# Minibinder variants against the Burkholderiaceae excinuclease ATPase subunit

The target is the excinuclease ATPase subunit from Burkholderiaceae, or possibly one domain of it.

Target sequence: MKTVLRCGLVAAALLASGAVSAADELLTMPIDKALASPDAKSRINPNVKLLFGFNRLDGATDPKPFKTVKRVRRPVSQVPDSAMPTDADLCATVFVQAVQELQQRASQEGSNAVVEIHSNWKNDETASDATYVCAKGSAYIGVALKATVVKASGG

Starting binder sequence: QFLFSIFITNEDLERMMQLARQSGVPEAVREELERLYDEASDGDNEAFEQFWQLFMQYLPEDYRRMQ

Folding the sequences together gives this model.
Amino acid sequence: MKTVLRCGLVAAALLASGAVSAADELLTMPIDKALASPDAKSRINPNVKLLFGFNRLDGATDPKPFKTVKRVRRPVSQVPDSAMPTDADLCATVFVQAVQELQQRASQEGSNAVVEIHSNWKNDETASDATYVCAKGSAYIGVALKATVVKASGG
Amino acid sequence: QFLFSIFITNEDLERMMQLARQSGVPEAVREELERLYDEASDGDNEAFEQFWQLFMQYLPEDYRRMQ
């Protein structure tokens, strides 16, 4: 009897994969602390304006939407406990890099401002001018942002 | 600074998916990679972890060439 192809092996593998899945823990983090960090001082371009939540610029032109997702792999426990970054530290680092990418996109478009910067994790948009969403998984911490790149008036 | 931290960009994820589309993996594997890629691109750390594991199971040498 010829061995018939059995979809059961494929289905069993998919079920095993689903059995280990875990949902991200969503953290609400302060924007001002992330932007005050030493990492932000080295990465954030002061010549590209940043407005968060629903904030816009009067008279701005040429709006272009962008989004980004950034992740960092959480450090393994092999480092000394005193040198381990906190979840807040990792969130701030990932957030700053996501904002930096949006600024780089603004510069690439010949623009000078990024407005309406807000969280967009799993397309769940949350607009706040004080906080962002940081998603903690088992191996990664991630931030998803959506924003509009614009040309500010008055140069 | 974070020791042993690795940052993953959307560009890296897109390059991995492009490699998978050009590969000879079984269609079921490619379709699952596409599904996980879509979810990870919007956020979803579990989908990204599953994408990574499945990609490395079938295409580990393709990842090395990206490096």
């Amino acid at each position: 009897m010829k061995t018939v192809l059995r979809c059961g092996l494929v289905a069993a593998a998919l079920l095993a994969s689903g059995a280990v899945s875990a949902a991200d823990e969503l953290l609400t983090m302060p924007i001002d602390k992330a932007l005050a960090s030493p990492d932000a001082k080295s990465r954030i371009n002061p010549n590209v304006k940043l407005l968060f939540g629903f904030n816009r610029l009067d008279g701005a032109t040429d709006p272009k939407p962008f989004k980004t997702v950034k992740r960092v792999r959480r450090p393994v426990s092999q480092v000394p406990d005193s040198a381990m970054p906190t979840d807040a530290d990792l969130c701030a680092t990932v957030f700053v890099q996501a904002v930096q990418e949006l600024q780089q996109r603004a510069s690439q478009e010949g623009s000078n401002a990024v407005v309406e910067i807000h969280s967009n994790w799993k397309n769940d948009e949350t607009a706040s001018d004080a906080t962002y969403v940081c998603a903690k998984g088992s191996a990664y911490i991630g931030v998803a942002l959506k924003a509009t790149v614009v040309k500010a008036s008055g140069g | 600074q974070f020791l042993f931290s690795i940052f993953i960009t959307n560009e890296d994820l897109e390059r991995m998916m492009q490699l998978a589309r050009q590969s000879g993996v079984p269609e079921a594997v490619r379709e699952e990679l596409e599904r996980l890629y879509d979810e990870a691109s919007d956020g979803d750390n579990e989908a990204f972890e599953q994408f990574w594991q499945l990609f490395m199971q079938y295409l580990p040498e393709d990842y090395r060439r990206m490096q």

All structures and binding effects here are computed rather than measured, with each outcome reflecting how a structure prediction model rates the interface.

## N to Y at position 45

Changing the starting binder from N to Y at position 45 gives a design that ranks far worse. N45, in helix 3, hydrogen bonds with target D24 and R71 and the backbone of target A135 and Y140, while nestling against target W121 and G137. With tyrosine, the binder cannot be placed reliably. A bulky ring probably cannot fit this site or reproduce the small amide's bonds. The starting binder remains the parent, the best design so far and the basis for the next.

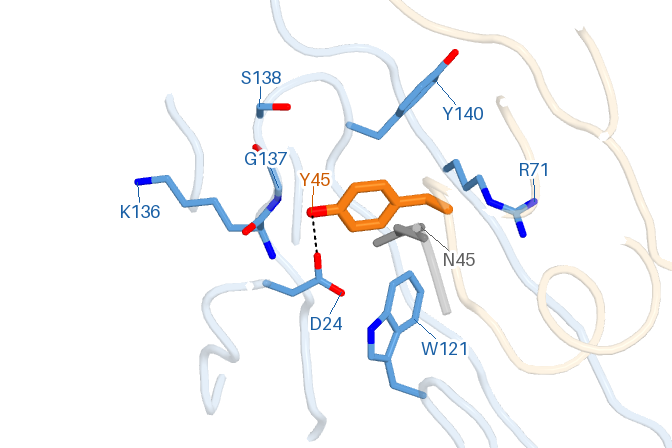
N to Y at position 45, with the old side chain gray, the new one orange and target residues, including D24, R71, W121 and Y140, blue. These views use one predicted model apiece and draw its polar contacts as dashes; the discussion ignores those that don't recur across predictions.

## N to R at position 10

With N to R at position 10, predicted binding is essentially unchanged. Both residues lie against target V69 from helix 1. Arginine adds a backbone hydrogen bond to V69, and binder T9 settles against target K70, but the new positive charge sits near target R105. These effects may cancel, and the change is not kept.

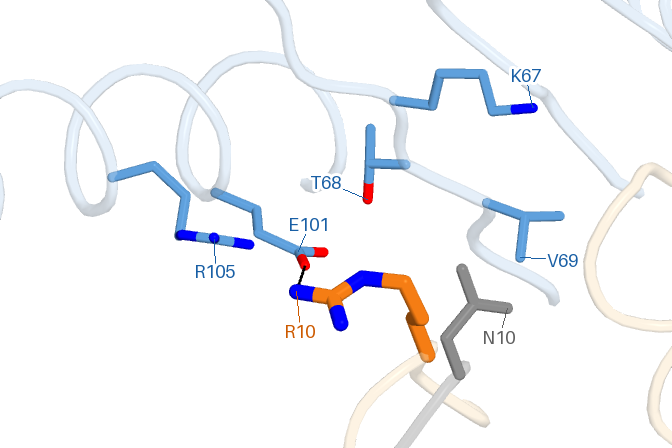
N to R at position 10, shown with target K67, V69, E101 and R105.

## D to E at position 44

The design with D to E at position 44 is inferior by the score. In the loop before helix 3, D44 forms a salt bridge with target K122 but lies close to the like charge of target D24. Glutamate keeps the bridge, avoids that neighbor and gains a hydrogen bond from its backbone to target R71. These contacts do not explain the decline. The parent retains D44.

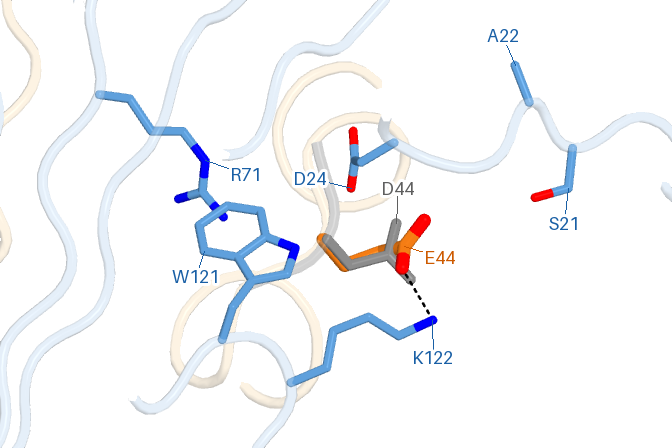
D to E at position 44, among target D24, R71, W121 and K122.

## F to Y at position 2 and D to H at position 44

Combining F to Y at position 2 with D to H at position 44 greatly reduces predicted binding. In the parent, F2 of the N-terminal loop rests on target P85, D89, L90 and T93, and D44 pairs with target K122. The variant's placement is too uncertain to show new contacts. Losing the acid could matter, as could crowding by the added hydroxyl, but the effects cannot be separated. Neither change is kept.

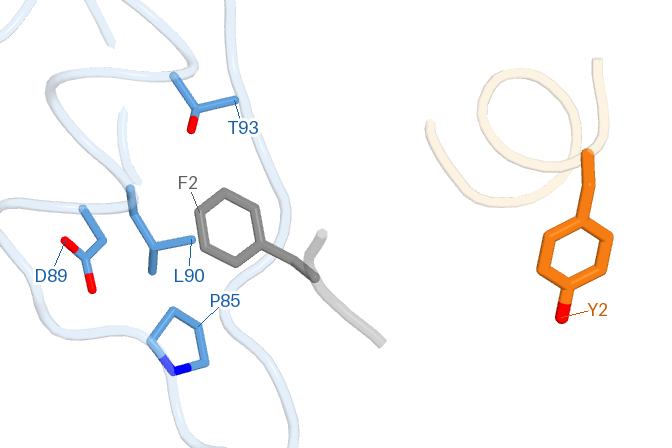
F to Y at position 2 beside target P85, D89, L90 and T93, with the variant overlaid on the parent's pose.

## T to S at position 9

A change from T to S at position 9 ranks better. T9, just before helix 1, only grazes target K70. Serine sits firmly against it, and binder N10 gains a backbone hydrogen bond with target V69. Removing threonine's methyl group may let the loop lie closer to the target strand. This design becomes the parent.

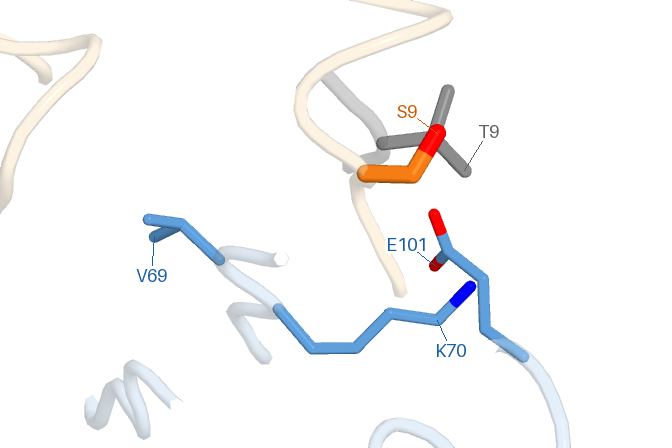
T to S at position 9, next to target V69, K70 and E101.

## Q to K at position 1 and I to D at position 8

Predicted binding is reduced by Q to K at position 1 together with I to D at position 8. Neither residue at position 1 holds a contact. I8 pairs its backbone with target R71 and leans on target Y140, whereas aspartate only skims target K70 and R71. Binder I6 also loses its backbone bond to target R73, and binder F7 leaves target T93 and V94. A charge at a hydrophobic position seems the likelier cause, though it is not tested alone. Both changes are dropped.

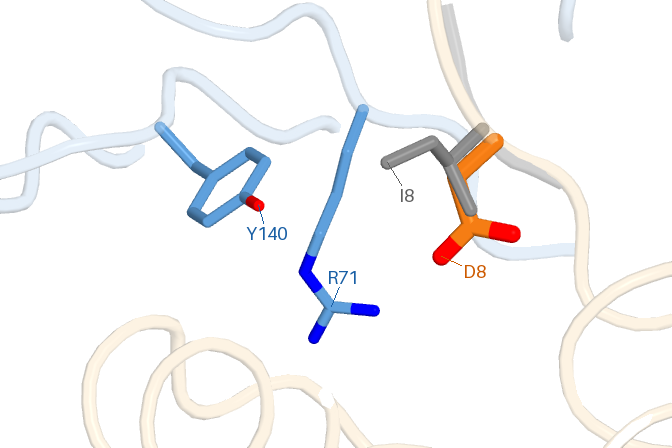
I to D at position 8, with target R71 and Y140.

## E to A at position 49

The design carrying E to A at position 49 is superior by the score. In the parent, this helix 3 glutamate forms a salt bridge with target R73 and touches target Y140. Alanine keeps only the Y140 contact, so the gain is not evident from the contacts. Possibly the bridge does not repay the cost of holding a charge beside the aromatic ring. A49 joins S9 in the new parent.

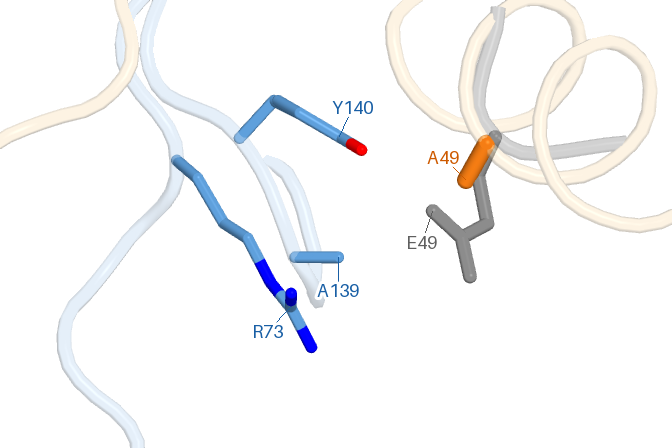
E to A at position 49, near target R73, A139 and Y140.

## G to Y at position 43

With G to Y at position 43, the design ranks worse. G43, in the loop after helix 2, has only glancing contact with the target. Tyrosine reaches target V69, W121, K122 and A144, and its backbone bonds to K122. However, binder D42 loses its salt bridge to target K67 and its backbone bond to target K122, while binder I8 comes away from target Y140. The ring appears to displace more valuable interactions than it adds, and glycine stays.

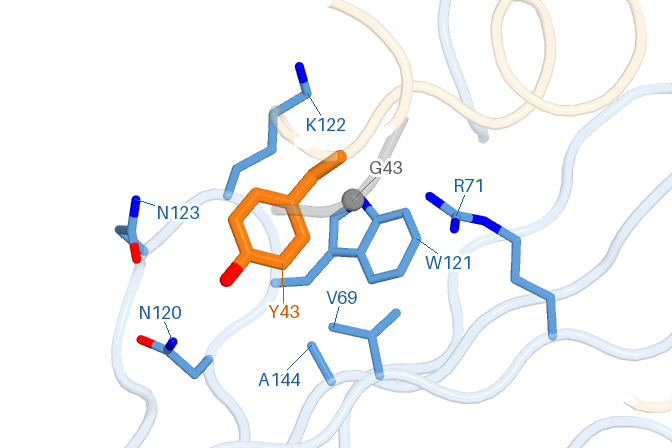
G to Y at position 43, surrounded by target V69, R71, W121, K122 and A144.

## S to N at position 9 and N to E at position 45

Pairing S to N at position 9 with N to E at position 45 is far inferior by the score. The parent's S9 contacts target K70, and its N45 makes the hydrogen bond network around target D24. No dependable binding arrangement emerges for the variant. A longer, negative side chain beside D24 is a plausible cause, although position 9 may contribute. The parent stands.

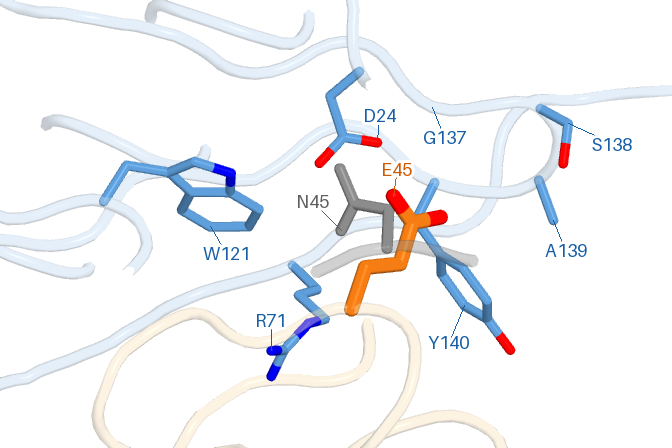
N to E at position 45, with target D24, R71, W121, G137 and Y140.

## A to I at position 40 and N to Y at position 45

Together, A to I at position 40 and N to Y at position 45 rank far worse. The parent's A40, in helix 2, bonds through its backbone to target R71, which binder N45 also engages. The model cannot settle on a position for this variant. Y45 alone has a similar result, so little can be learned about I40. Neither is carried forward.

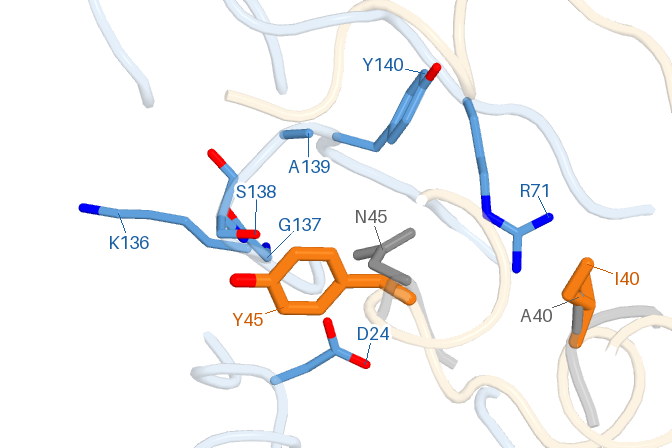
A to I at position 40 and N to Y at position 45, overlaid on the parent's pose near target D24, R71, G137 and Y140.

## F to Y at position 7 and A to L at position 49

Making F to Y at position 7 and A to L at position 49 leaves predicted binding about the same. Tyrosine keeps F7's contacts with target V72, T93 and Q97 but loses V94. Leucine touches target A139 as well as Y140, and binder D44 gains close contact with target K122. Both changes seem tolerated, unless their effects offset each other. The parent is retained.

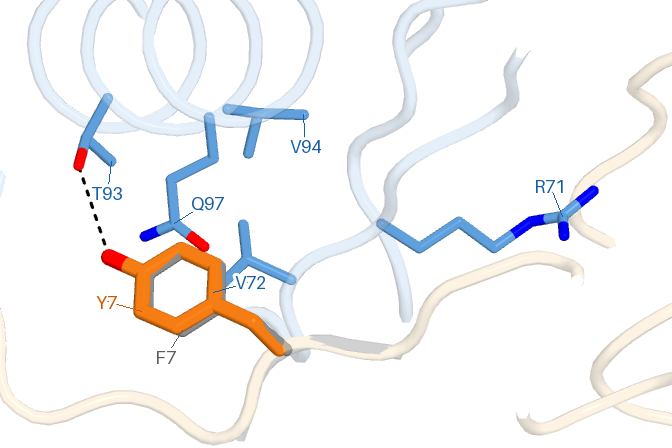
F to Y at position 7, facing target V72, T93, V94 and Q97.

## F to I at position 7 and I to Y at position 8

Predicted binding is improved by F to I at position 7 combined with I to Y at position 8. I7 keeps contact with target V72 and Q97, gives up T93 and V94, and reaches K70. Y8 preserves the backbone bond to target R71 and the contact with target Y140, and now also lies against R71. Binder D44 gains close contact with target K122, while binder I6 loses its backbone bond to target R73.

A branched residue followed by an aromatic one may suit this target strand, since both favor an extended backbone and a ring can rest along arginine. Neither change can be credited alone, and both enter the parent.

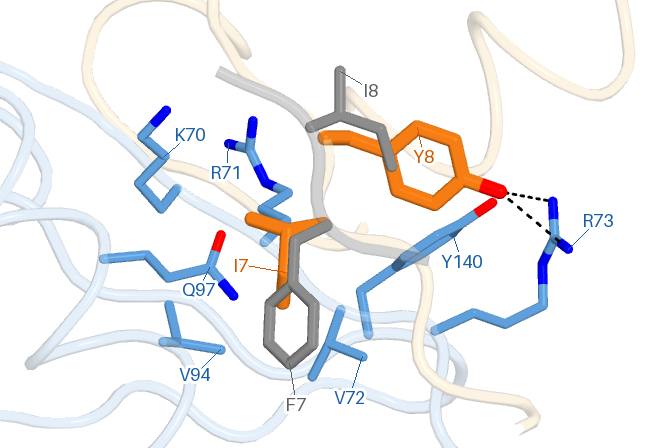
F to I at position 7 and I to Y at position 8, alongside target K70, R71, V72, Q97 and Y140.

## E to I at position 39

The design with E to I at position 39 ranks about level with the parent. Neither side chain at this helix 2 position makes lasting contact with the target, which probably explains the tolerance. Binder G43 gains a backbone hydrogen bond to target R71 without evident benefit. E39 stays.

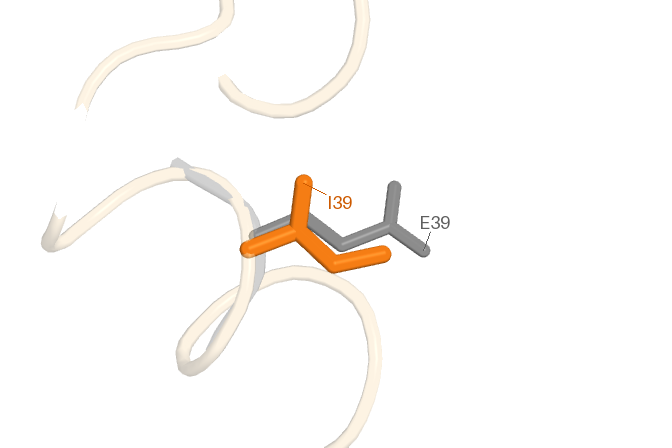
E to I at position 39, with no target residue near enough to draw.

## F to N at position 4

Changing F to N at position 4 makes no clear difference to predicted binding. Although F4 touches target V79 in the starting complex, it has no consistent partner in the current parent, and neither does asparagine. This part of the loop seems not to need a hydrophobic group. The change is not adopted.

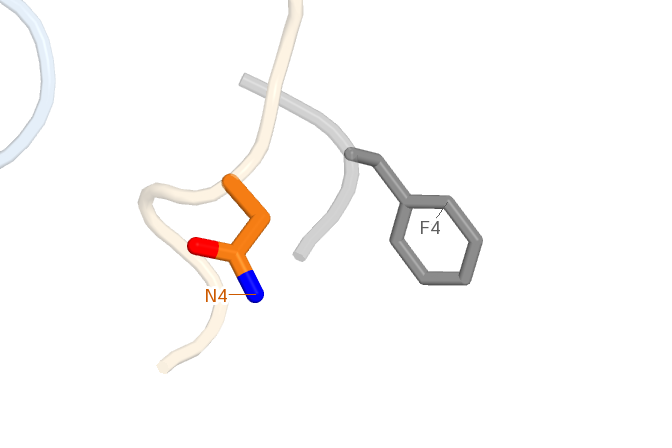
F to N at position 4, with the parent overlaid on the new pose and no target residue close enough to show.

## S to E at position 9

A change from S to E at position 9 ranks worse. Glutamate maintains serine's contact with target K70 and adds a salt bridge to it, so the contacts alone do not account for the loss. Since serine also outranks threonine, small size may matter more here than complementary charge. S9 is retained.

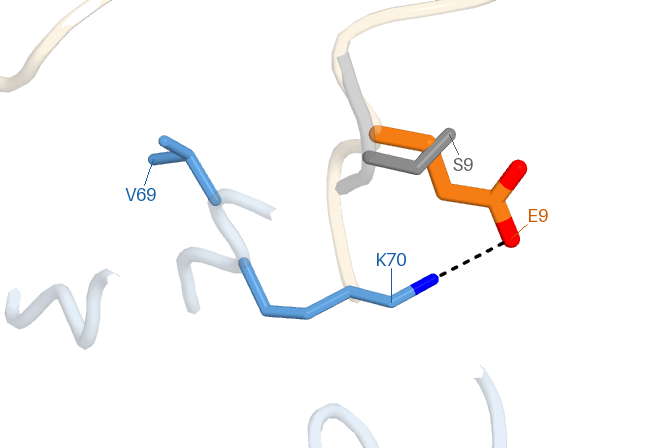
S to E at position 9, beside target V69 and K70.

## I to L at position 7

With I to L at position 7, the design is comparable by the score. Leucine still meets target V72 and Q97 but no longer K70. Close packing also lapses between binder Y8 and target R71, and between binder D44 and target K122. A similarly sized hydrophobic side chain appears sufficient despite these losses. The parent keeps I7.

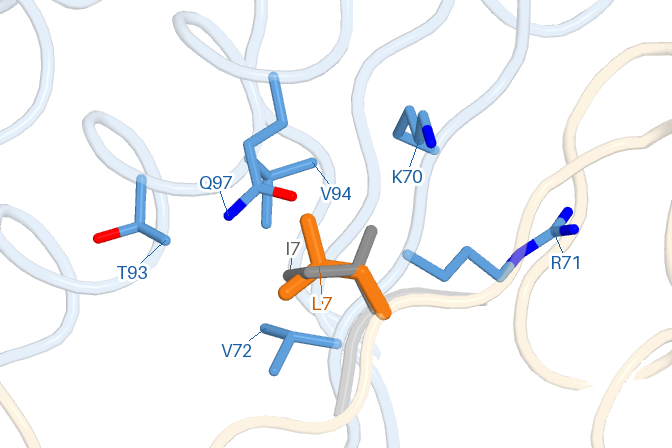
I to L at position 7, with target K70, V72, T93, V94 and Q97.

## I to Q at position 6

Predicted binding is effectively unchanged by I to Q at position 6. Either loop residue only brushes target R71, V72 and R73, suggesting that this side chain contributes little. The parent stays as it is.

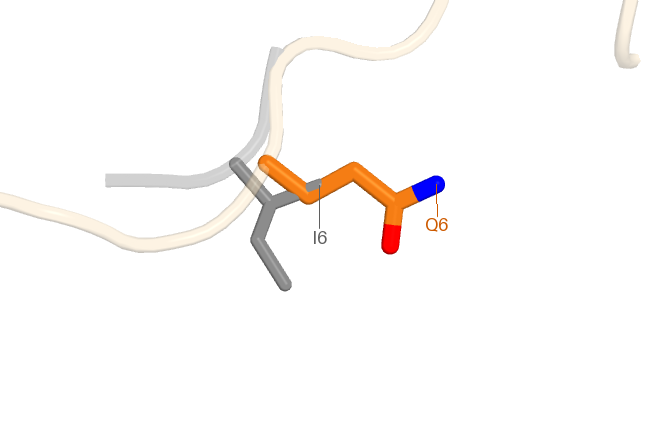
I to Q at position 6, with no target residue within drawing range.

## I to N at position 7

The design with I to N at position 7 is inferior by the score. Asparagine touches and hydrogen bonds to target Q97 but gives up isoleucine's contacts with target K70 and V72. Binder Y8 and D44 also lose their packing against target R71 and K122, respectively. Leucine shares all these losses except V72 without penalty, which points to hydrophobic contact with V72 as the important feature. The change is discarded.

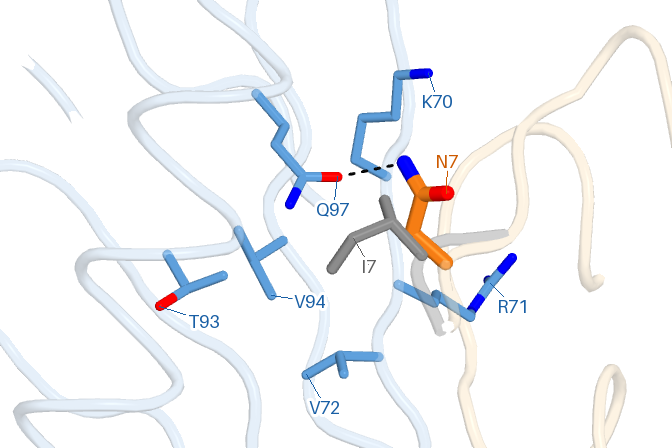
I to N at position 7, near target K70, V72, T93, V94 and Q97.

## The final design

The best design overall combines F to I at position 7, I to Y at position 8, T to S at position 9 and E to A at position 49. It ranks far better than the starting binder, and its interface is predicted with confidence.

Final binder sequence: QFLFSIIYSNEDLERMMQLARQSGVPEAVREELERLYDEASDGDNEAFAQFWQLFMQYLPEDYRRMQ

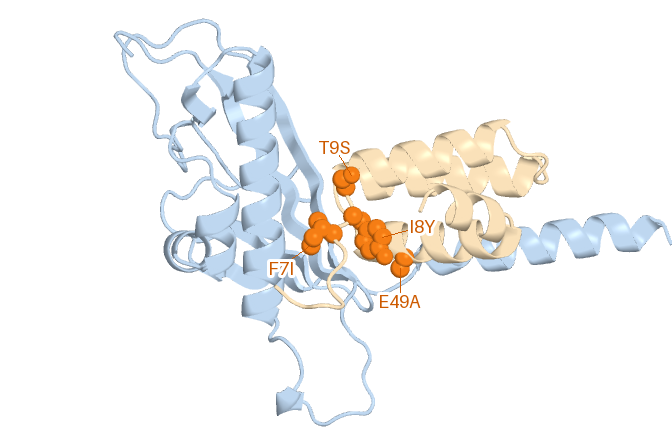
The whole final complex, with the target pale blue, the binder pale orange and side chains that differ from the start as orange spheres.

## What this target wants from a binder

The predictions favor a binder loop that lies along the target strand from V69 to V72. Binder position 7 needs a hydrophobic side chain against target V72, with isoleucine and leucine comparable and asparagine worse. Position 8 pairs its backbone with target R71 and appears to prefer a hydrophobic or aromatic group beside target Y140, with I7 and Y8 the best combination tried. Position 9 favors small serine over threonine or glutamate.

The other main contact region spans binder positions 40 to 49. Here the predictions favor keeping N45, whose compact amide sits in a network with target D24, R71 and nearby backbone. Every design replacing it ranks far worse. They also favor G43 over tyrosine, and D44 over glutamate beside target K122. Near target Y140, nonpolar A49 is preferred to glutamate. The final model also has binder E11 and D42 forming salt bridges with target R105 and K67, respectively, binder E46 bonding to target S138, and binder F48 resting on target R71 and Y140, although none of these binder positions is varied.

Binder positions 4, 6 and 39 tolerate the changes tried. The predictions argue against bulk at positions 43 and 45, a small polar residue at 7, and probably negative charge at 8 or 45. They also caution against choosing a residue just for an extra salt bridge, since at both positions 9 and 49 a small neutral side chain outranks the glutamate that forms one.